Student: The site on this DUF86 domain-containing protein from Bacteroidota mixes acidic, basic and nonpolar side chains across helices and a loop. How can a nanobody cover it while compensating the charged groups for the water they lose?

The target is: MKPDIPTTKERLNHAISAIEKIQSFAKEYSLKKFIADEKTKSACLYQFAIISEATSHVDHDILEKYEYPWFKIRAFRNFILHEYHGIEMRIVWETIQDILPDLKTLLEKILVNEFRSNPL

The starting nanobody is: QVQLVETGGGLVQPGGSLRLSCTASGFTVGNNGMNWVRQAPGKGLEWLSGISGYAGRTYYADSVKGRFTISRDNAKNTLYLQMNSLQPDDTAVYFCAKALPGKSPRYGRLDGFEYWGQGTQVTVSS

In silico complex, binder last:
């Protein structure tokens, strides 16, 4: 019987799902509204930690095939856990708007390219 | 070795159009944020437009929105700027620039660009 450790494919899907949740939570927000909404900010920060955790467990040999600053993604978790007092919410907002769409597209590309499986 | 080479500049009359090209080597245009920046005579650098890497989302400065269009051809590893309705104020050296990984050029923030081309001159004059 296999252990309950997520597969690499499952970890990629966890990261994609977390991005989609952030995008849903912040949908139709302005920067001003986002900064004022403590509940939405906290929910988004939790999902950022999931993205970082999930991608940190993807096989390094797979990630190296794709041009991307993976070290910045891995840093989300540590930054959130240890530096959250200094979190600039404008930077978080910009990451949601500008960076996450690119990351999602790349993760989807990795799934298609690397994880074709005969037993669906 | 990273290299960016702009072409397509020249002399054009007011109201005219030009298309600038930026051919890249040493990296993949479609995986990286790419940008157009200009420097008018005696002035500082002005960010004009950017396109994100994998998602290909486009951004424009208010000064050029509606007149300029950024695009790319990933098969040719080439970035483009279509410039319409050109006016004398658009006279400048135009540069393409590669963004630092994970940076967005939103709101014309120029500190996020790691490689620049040599520039191409655009002159709008009667």
């Amino acid at each position: 019987m296999k252990p309950d450790i997520p597969t690499t494919k499952e970890r990629l899907n966890h990261a994609i799902s977390a991005i989609e949740k952030i995008q849903s939570f912040a949908k139709e927000y302005s920067l001003k509204k986002f900064i004022a909404d403590e509940k939405t900010k906290s929910a988004c920060l939790y999902q950022f930690a999931i993205i970082s955790e999930a991608t940190s467990h993807v096989d390094h040999d797979i990630l190296e095939k794709y041009e991307y600053p993976w070290f910045k993604i891995r840093a989300f978790r540590n930054f959130i856990l240890h530096e959250y007092h200094g979190i600039e919410m404008r930077i978080v907002w910009e990451t949601i708007q500008d960076i996450l769409p690119d990351l999602k597209t790349l993760l989807e590309k990795i799934l298609v390219n690397e994880f074709r499986s005969n037993p669906l | 070795q990273v290299q960016l080479v702009e072409t397509g500049g020249g002399l054009v009359q007011p109201g005219g159009s030009l298309r600038l090209s930026c051919t890249a080597s040493g990296f993949t245009v479609g995986n990286n944020g790419m940008n157009w920046v200009r420097q008018a005579p005696g002035k500082g650098l002005e960010w004009l437009s950017g396109i994100s890497g994998y998602a290909g989302r486009t951004y424009y400065a208010d000064s050029v929105k509606g007149r300029f269009t950024i695009s790319r051809d990933n098969a040719k590893n080439t970035l483009y700027l279509q410039m319409n309705s050109l006016q004398p104020d658009d006279t400048a050296v135009y540069f393409c620039a590669k963004a630092l990984p994970g940076k967005s050029p939103r709101y014309g923030r120029l500190d996020g660009f790691e490689y620049w081309g040599q520039g191409t001159q655009v002159t709008v004059s009667s």

Tutor: That depends on which side chains meet. All structures and binding outcomes here are computed, not measured. Numbering is sequential along each chain rather than by an antibody scheme. Each round modifies the best design so far, the incumbent.

Student: Is the variant with N32F and R57T a stronger or weaker binder than the starting design?

Tutor: A weaker one, by prediction. In CDR1, N32 hydrogen-bonds to target E67, whereas phenylalanine can only rest against it. In CDR2, R57 lies against target P101, and the shorter threonine loses steady contact. Either loss could matter, and the starting design stays.

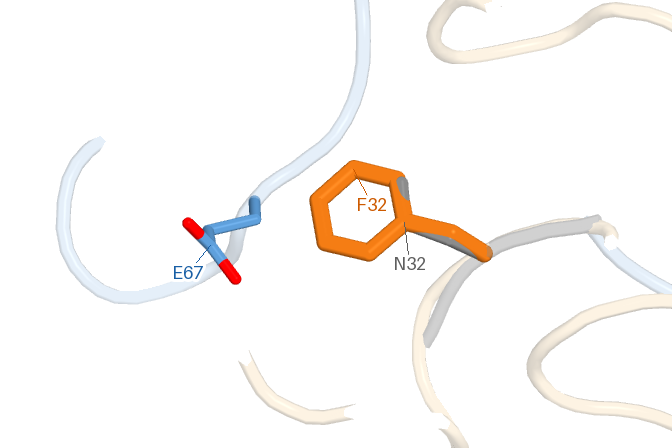
N32F beside target E67, with the old side chain gray, the new one orange and the target blue. These views use one predicted model apiece and draw its polar contacts as dashes; the text goes by what most predictions agree on, which may be fewer bonds.

Student: If A55L and S104T were the only differences, would binding remain the same?

Tutor: No, it is predicted to fall sharply, so neither is kept. A55 in CDR2 sits against target P101 and D102, with a backbone hydrogen bond to the latter. S104 in CDR3 touches and hydrogen-bonds to target D98. The variant cannot be placed reliably; added bulk may crowd either spot.

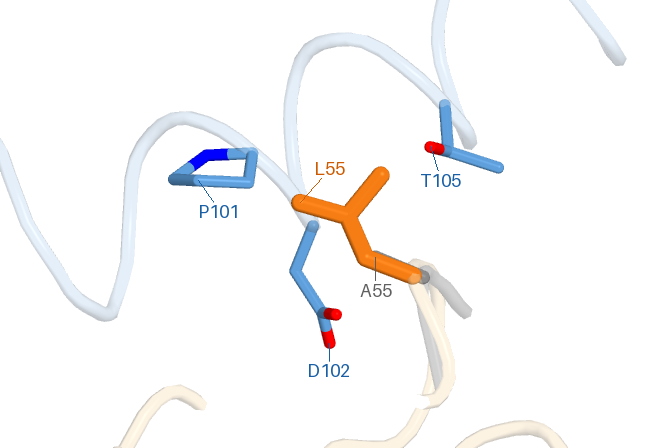
A55L laid onto the earlier design's pose, with target P101, D102 and T105.

Student: Does G102F weaken or strengthen the binder's grip?

Tutor: It strengthens the predicted grip. Glycine at this CDR3 position only grazes target P69, K72 and I99. Phenylalanine packs against those and also reaches target Y68, I73 and F76. Burying this largely nonpolar patch apparently outweighs a lost backbone hydrogen bond from binder P101 to target K72. G102F joins the incumbent.

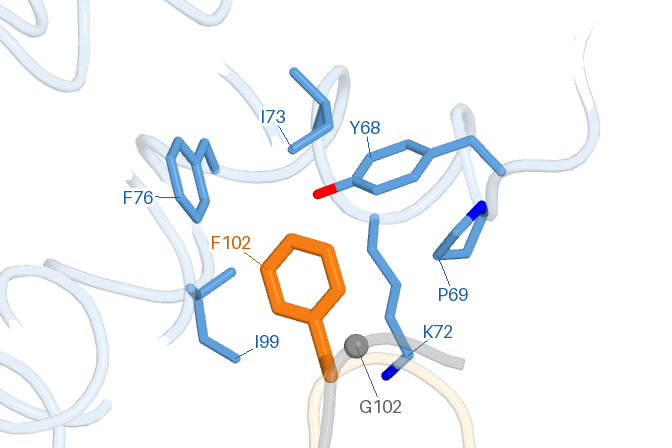
G102F with target Y68, P69, K72, I73, F76 and I99.

Student: Would you expect Y54G with F102P to destabilise the complex?

Tutor: Yes, the modelled complex is greatly destabilised. Y54 in CDR2 hydrogen-bonds to the backbone of target E67 and lies against target Y68, T105 and L106, while its own backbone bonds to target D102. Glycine deletes that side chain, and proline removes the ring covering the nonpolar patch. No dependable pose emerges, the blame cannot be divided, and both are discarded.

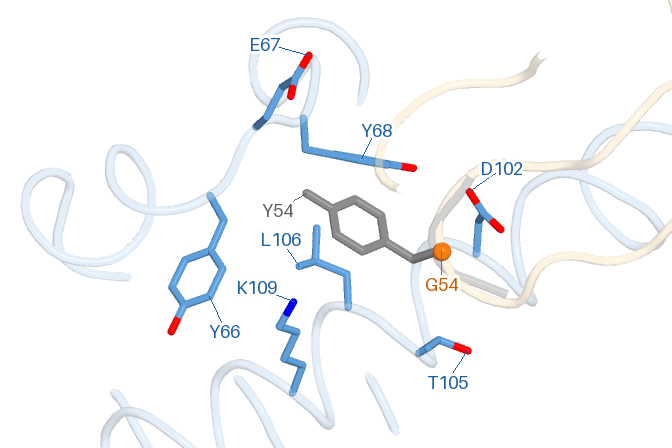
Y54G laid onto the earlier design's pose, with target Y66, E67, Y68, D102, T105, L106 and K109.

Student: Which better describes the E114D variant, stronger or weaker than the incumbent?

Tutor: Neither; predicted binding is about equal. This CDR3 substitution shortens the side chain and keeps its charge, and neither version steadily touches the target. E114 stays.

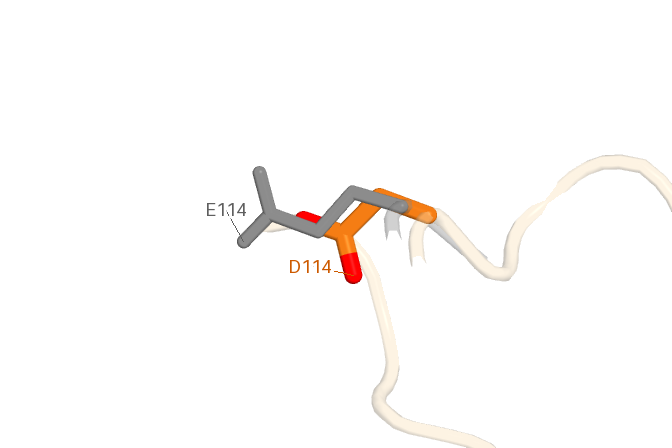
E114D, with no target residue close enough to draw.

Student: With P101Y and Y107H as the only changes, would binding stay the same?

Tutor: No, it is expected to decrease. In CDR3, binder P101 touches target P69 and K72, while tyrosine keeps only P69. Binder Y107 rests on target E94, and histidine hydrogen-bonds to it instead. Binder T28 also gains a hydrogen bond to target E67, but the new bonds may not repay the lost packing or proline's rigidity. The incumbent stands.

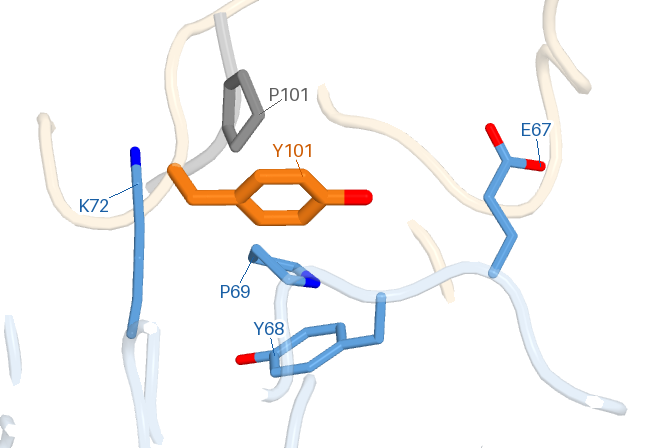
Binder P101Y with target E67, Y68, P69 and K72.

Student: Do Y54N and R57S together loosen or tighten the grip?

Tutor: They loosen it greatly in the prediction, and are dropped. Asparagine cannot reproduce the broad ring of Y54 against target Y68, T105 and L106. Serine lacks the reach of R57, which in the incumbent touches target P101 and hydrogen-bonds to the backbone of target Q97. This is inference from the old contacts, since the variant's placement is uncertain.

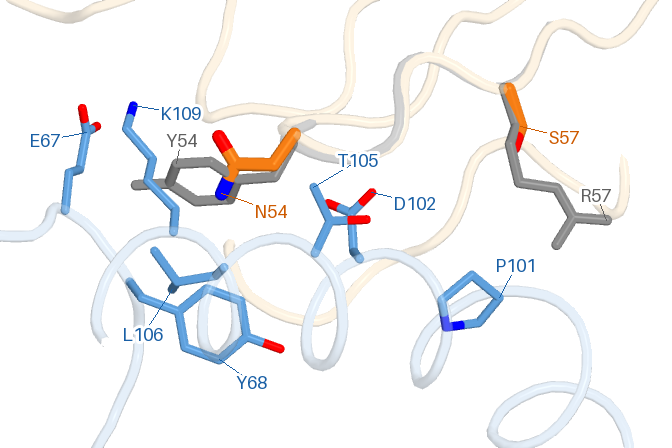
Y54N and R57S laid onto the earlier design's pose, with target E67, Y68, P101, D102, T105, L106 and K109.

Student: Would F102L with P105V destabilise the complex?

Tutor: No, it is predicted to be stabilised, and both enter the incumbent. Leucine keeps target Y68, P69 and K72 but gives up I73, F76 and I99. Binder position 105 has no steady contact before or after. Elsewhere, binder T28 gains a hydrogen bond to target E67, and Y54 gains packing against target D102. Replacing proline might let CDR3 settle differently, but neither substitution can be credited alone.

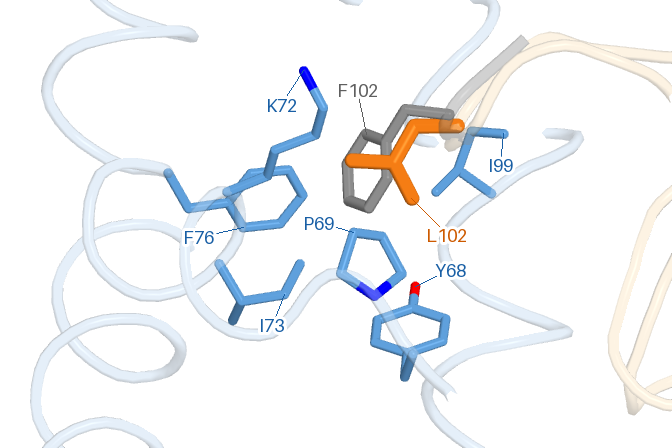
F102L with target Y68, P69, K72, I73, F76 and I99.

Student: Is the L102T variant a stronger binder than the incumbent, or a weaker one?

Tutor: A far weaker one, as computed. Threonine keeps target K72 but loses Y68 and P69. Shorter and more polar, it probably covers this patch poorly. Leucine stays.

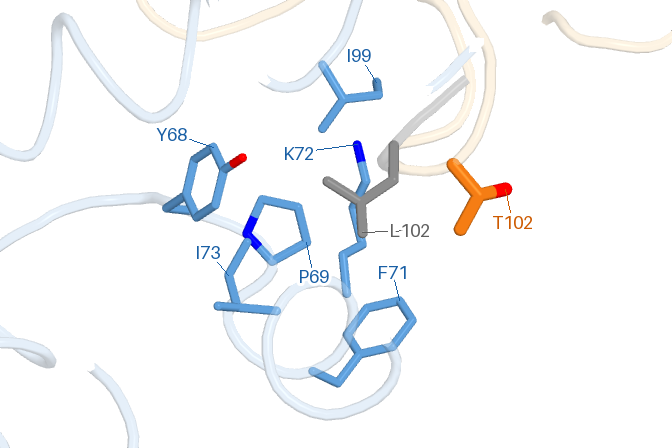
L102T with target Y68, P69, F71, K72, I73 and I99.

Student: If S104K were the only difference, would binding be unchanged?

Tutor: No, predicted binding drops steeply. Serine nestles against target D98 and hydrogen-bonds to it; lysine hardly meets it, despite the opposite charge. Binder R106 also loses its packing on target D98, Y107 its packing on target E94, and T28 its bond to target E67. The long side chain seems to disturb the wider fit, so S104 remains.

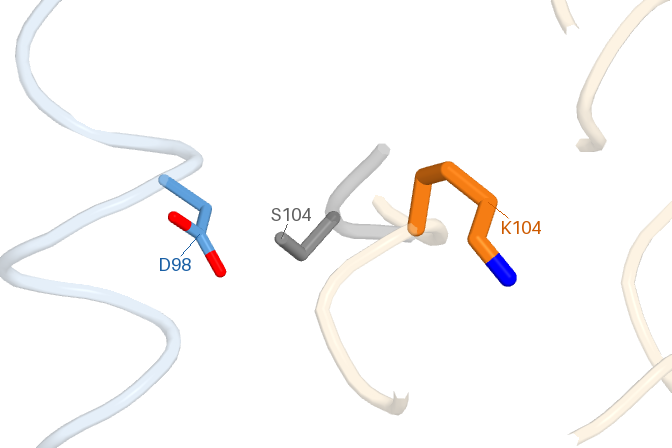
S104K beside target D98.

Student: Do N31A and G112D weaken or strengthen the hold on the target?

Tutor: They strengthen the modelled hold, and both are carried forward. N31 in CDR1 touches and hydrogen-bonds to target E67, and alanine keeps only the packing. Position 112 in CDR3 makes no steady contact either way. The contacts do not explain this gain.

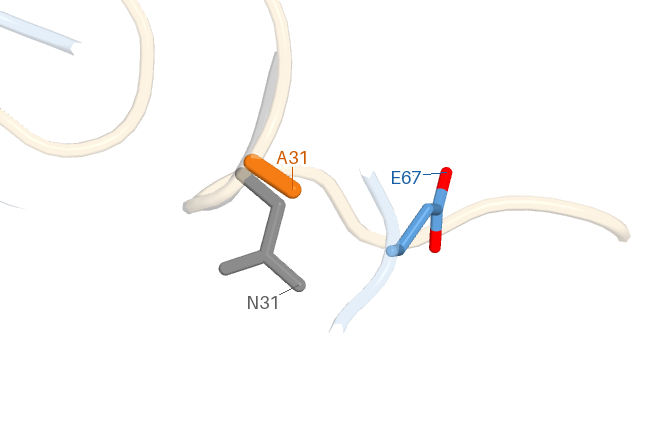
N31A beside target E67.

Student: Would you expect N32F with G33I to make the complex less stable?

Tutor: Yes, much less stable by prediction. Phenylalanine again replaces the hydrogen bond to target E67 with packing alone. G33 has no steady contact, and isoleucine only brushes target I99, though binder P101 regains contact with target K72. The lost bond or crowding in CDR1 could be responsible. Neither substitution is kept.

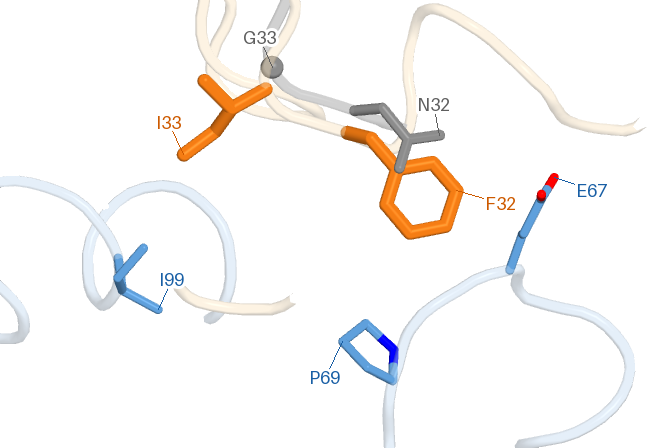
N32F and G33I with target E67, P69 and I99.

Student: Does A55N make a stronger or a weaker binder?

Tutor: A much weaker one in the model, with no trustworthy pose. Alanine fits against target P101 and D102 while its backbone bonds to D102. Asparagine, like leucine earlier, may be too large for that close approach. A55 stays.

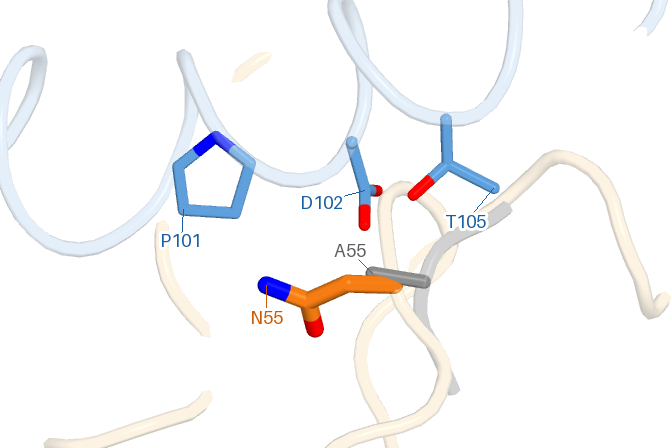
A55N laid onto the earlier design's pose, with target P101, D102 and T105.

Student: Would binding remain the same with L102Y alone?

Tutor: Yes, it is predicted to stay about the same. In this incumbent, leucine touches target P69 and K72. Tyrosine adds target Y68 and I99, and binder Y54 gains packing on target E67. The patch appears to accept either large side chain, and more contact need not mean a better design. Leucine is retained.

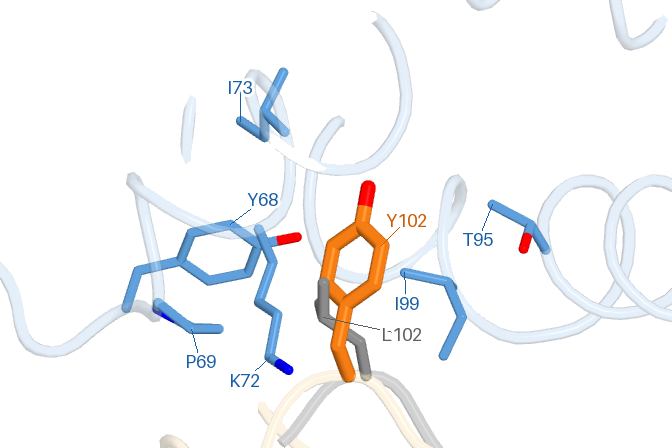
L102Y with target Y68, P69, K72, I73, T95 and I99.

Student: Do G53H and S104K strengthen or weaken the grip?

Tutor: They severely weaken the predicted grip, leaving the pose unresolved. The backbone of G53 in CDR2 hydrogen-bonds to target D102, and histidine might obstruct that. But S104K alone already loses the bond to target D98 and fares badly, so histidine's share is unknown. The incumbent holds.

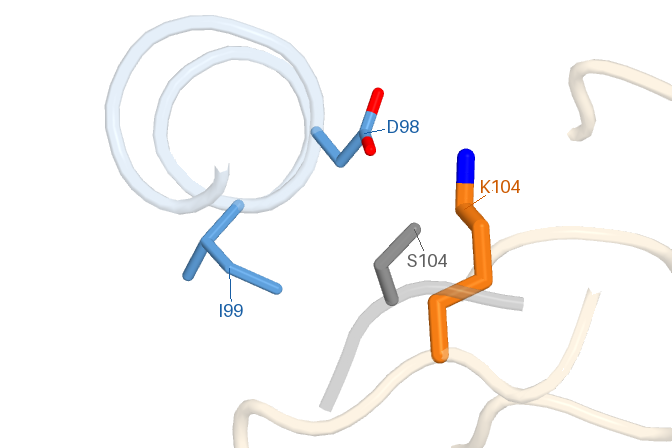
S104K laid onto the earlier design's pose, with target D98 and I99.

Student: Would L102V with S104I destabilise the complex?

Tutor: Yes, a large loss of stability is predicted. Valine keeps target P69 and K72 and adds I99. Isoleucine lies against target E94 and D98 but lacks serine's hydroxyl for bonding to D98. Covering carboxylates with hydrocarbon is plausibly costly, though valine may contribute too. Both are rejected.

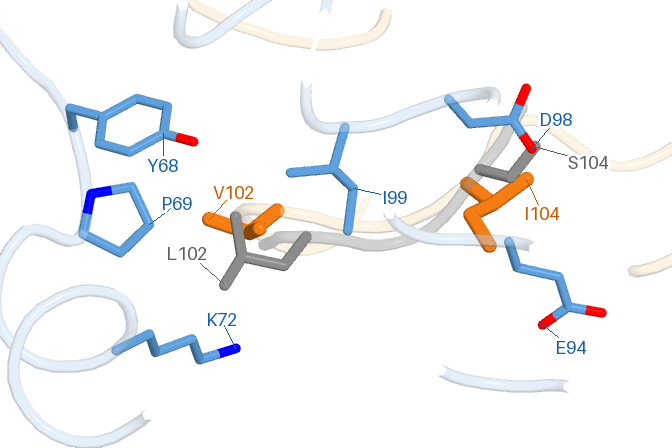
L102V and S104I with target Y68, P69, K72, E94, D98 and I99.

Student: Which design comes out best overall?

Tutor: The one carrying N31A, G102L, P105V and G112D relative to the start. It is predicted to bind far better than the starting design, with a confidently modelled interface.

Its sequence is: QVQLVETGGGLVQPGGSLRLSCTASGFTVGANGMNWVRQAPGKGLEWLSGISGYAGRTYYADSVKGRFTISRDNAKNTLYLQMNSLQPDDTAVYFCAKALPLKSVRYGRLDDFEYWGQGTQVTVSS

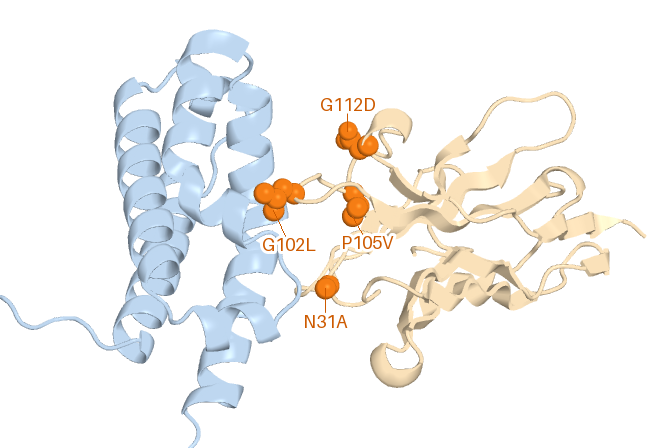
The final complex, with the target pale blue, the binder pale orange and side chains that differ from the start as orange spheres.

Student: What does this target want from a binder?

Tutor: The predictions favor a sizeable hydrophobic side chain at binder position 102, against target P69 and K72. Phenylalanine beats glycine, tyrosine roughly matches leucine, and threonine falls far behind leucine.

Around target D102, they favor a compact CDR2, with hydrogen bonds from S52 and the backbones of G53, Y54 and A55. Position 55 does best kept small. The ring of Y54 covers target Y68, T105 and L106, and R57 rests on target P101, although neither is tested alone.

The other acidic residues in the interface get polar partners. Target E67 takes hydrogen bonds from binder T28 and N32, target D98 takes one from S104 and a salt bridge from R106, and target E94 pairs with R109, which also lies near the like-charged target R90. Binder A31, V105 and D112 come from successful pairs, so their separate value is unknown.

The predictions argue against added bulk at binder positions 55 and 104, even when the charge looks complementary, and more tentatively against trading the hydrogen bonds of N32 or S104 for nonpolar contact.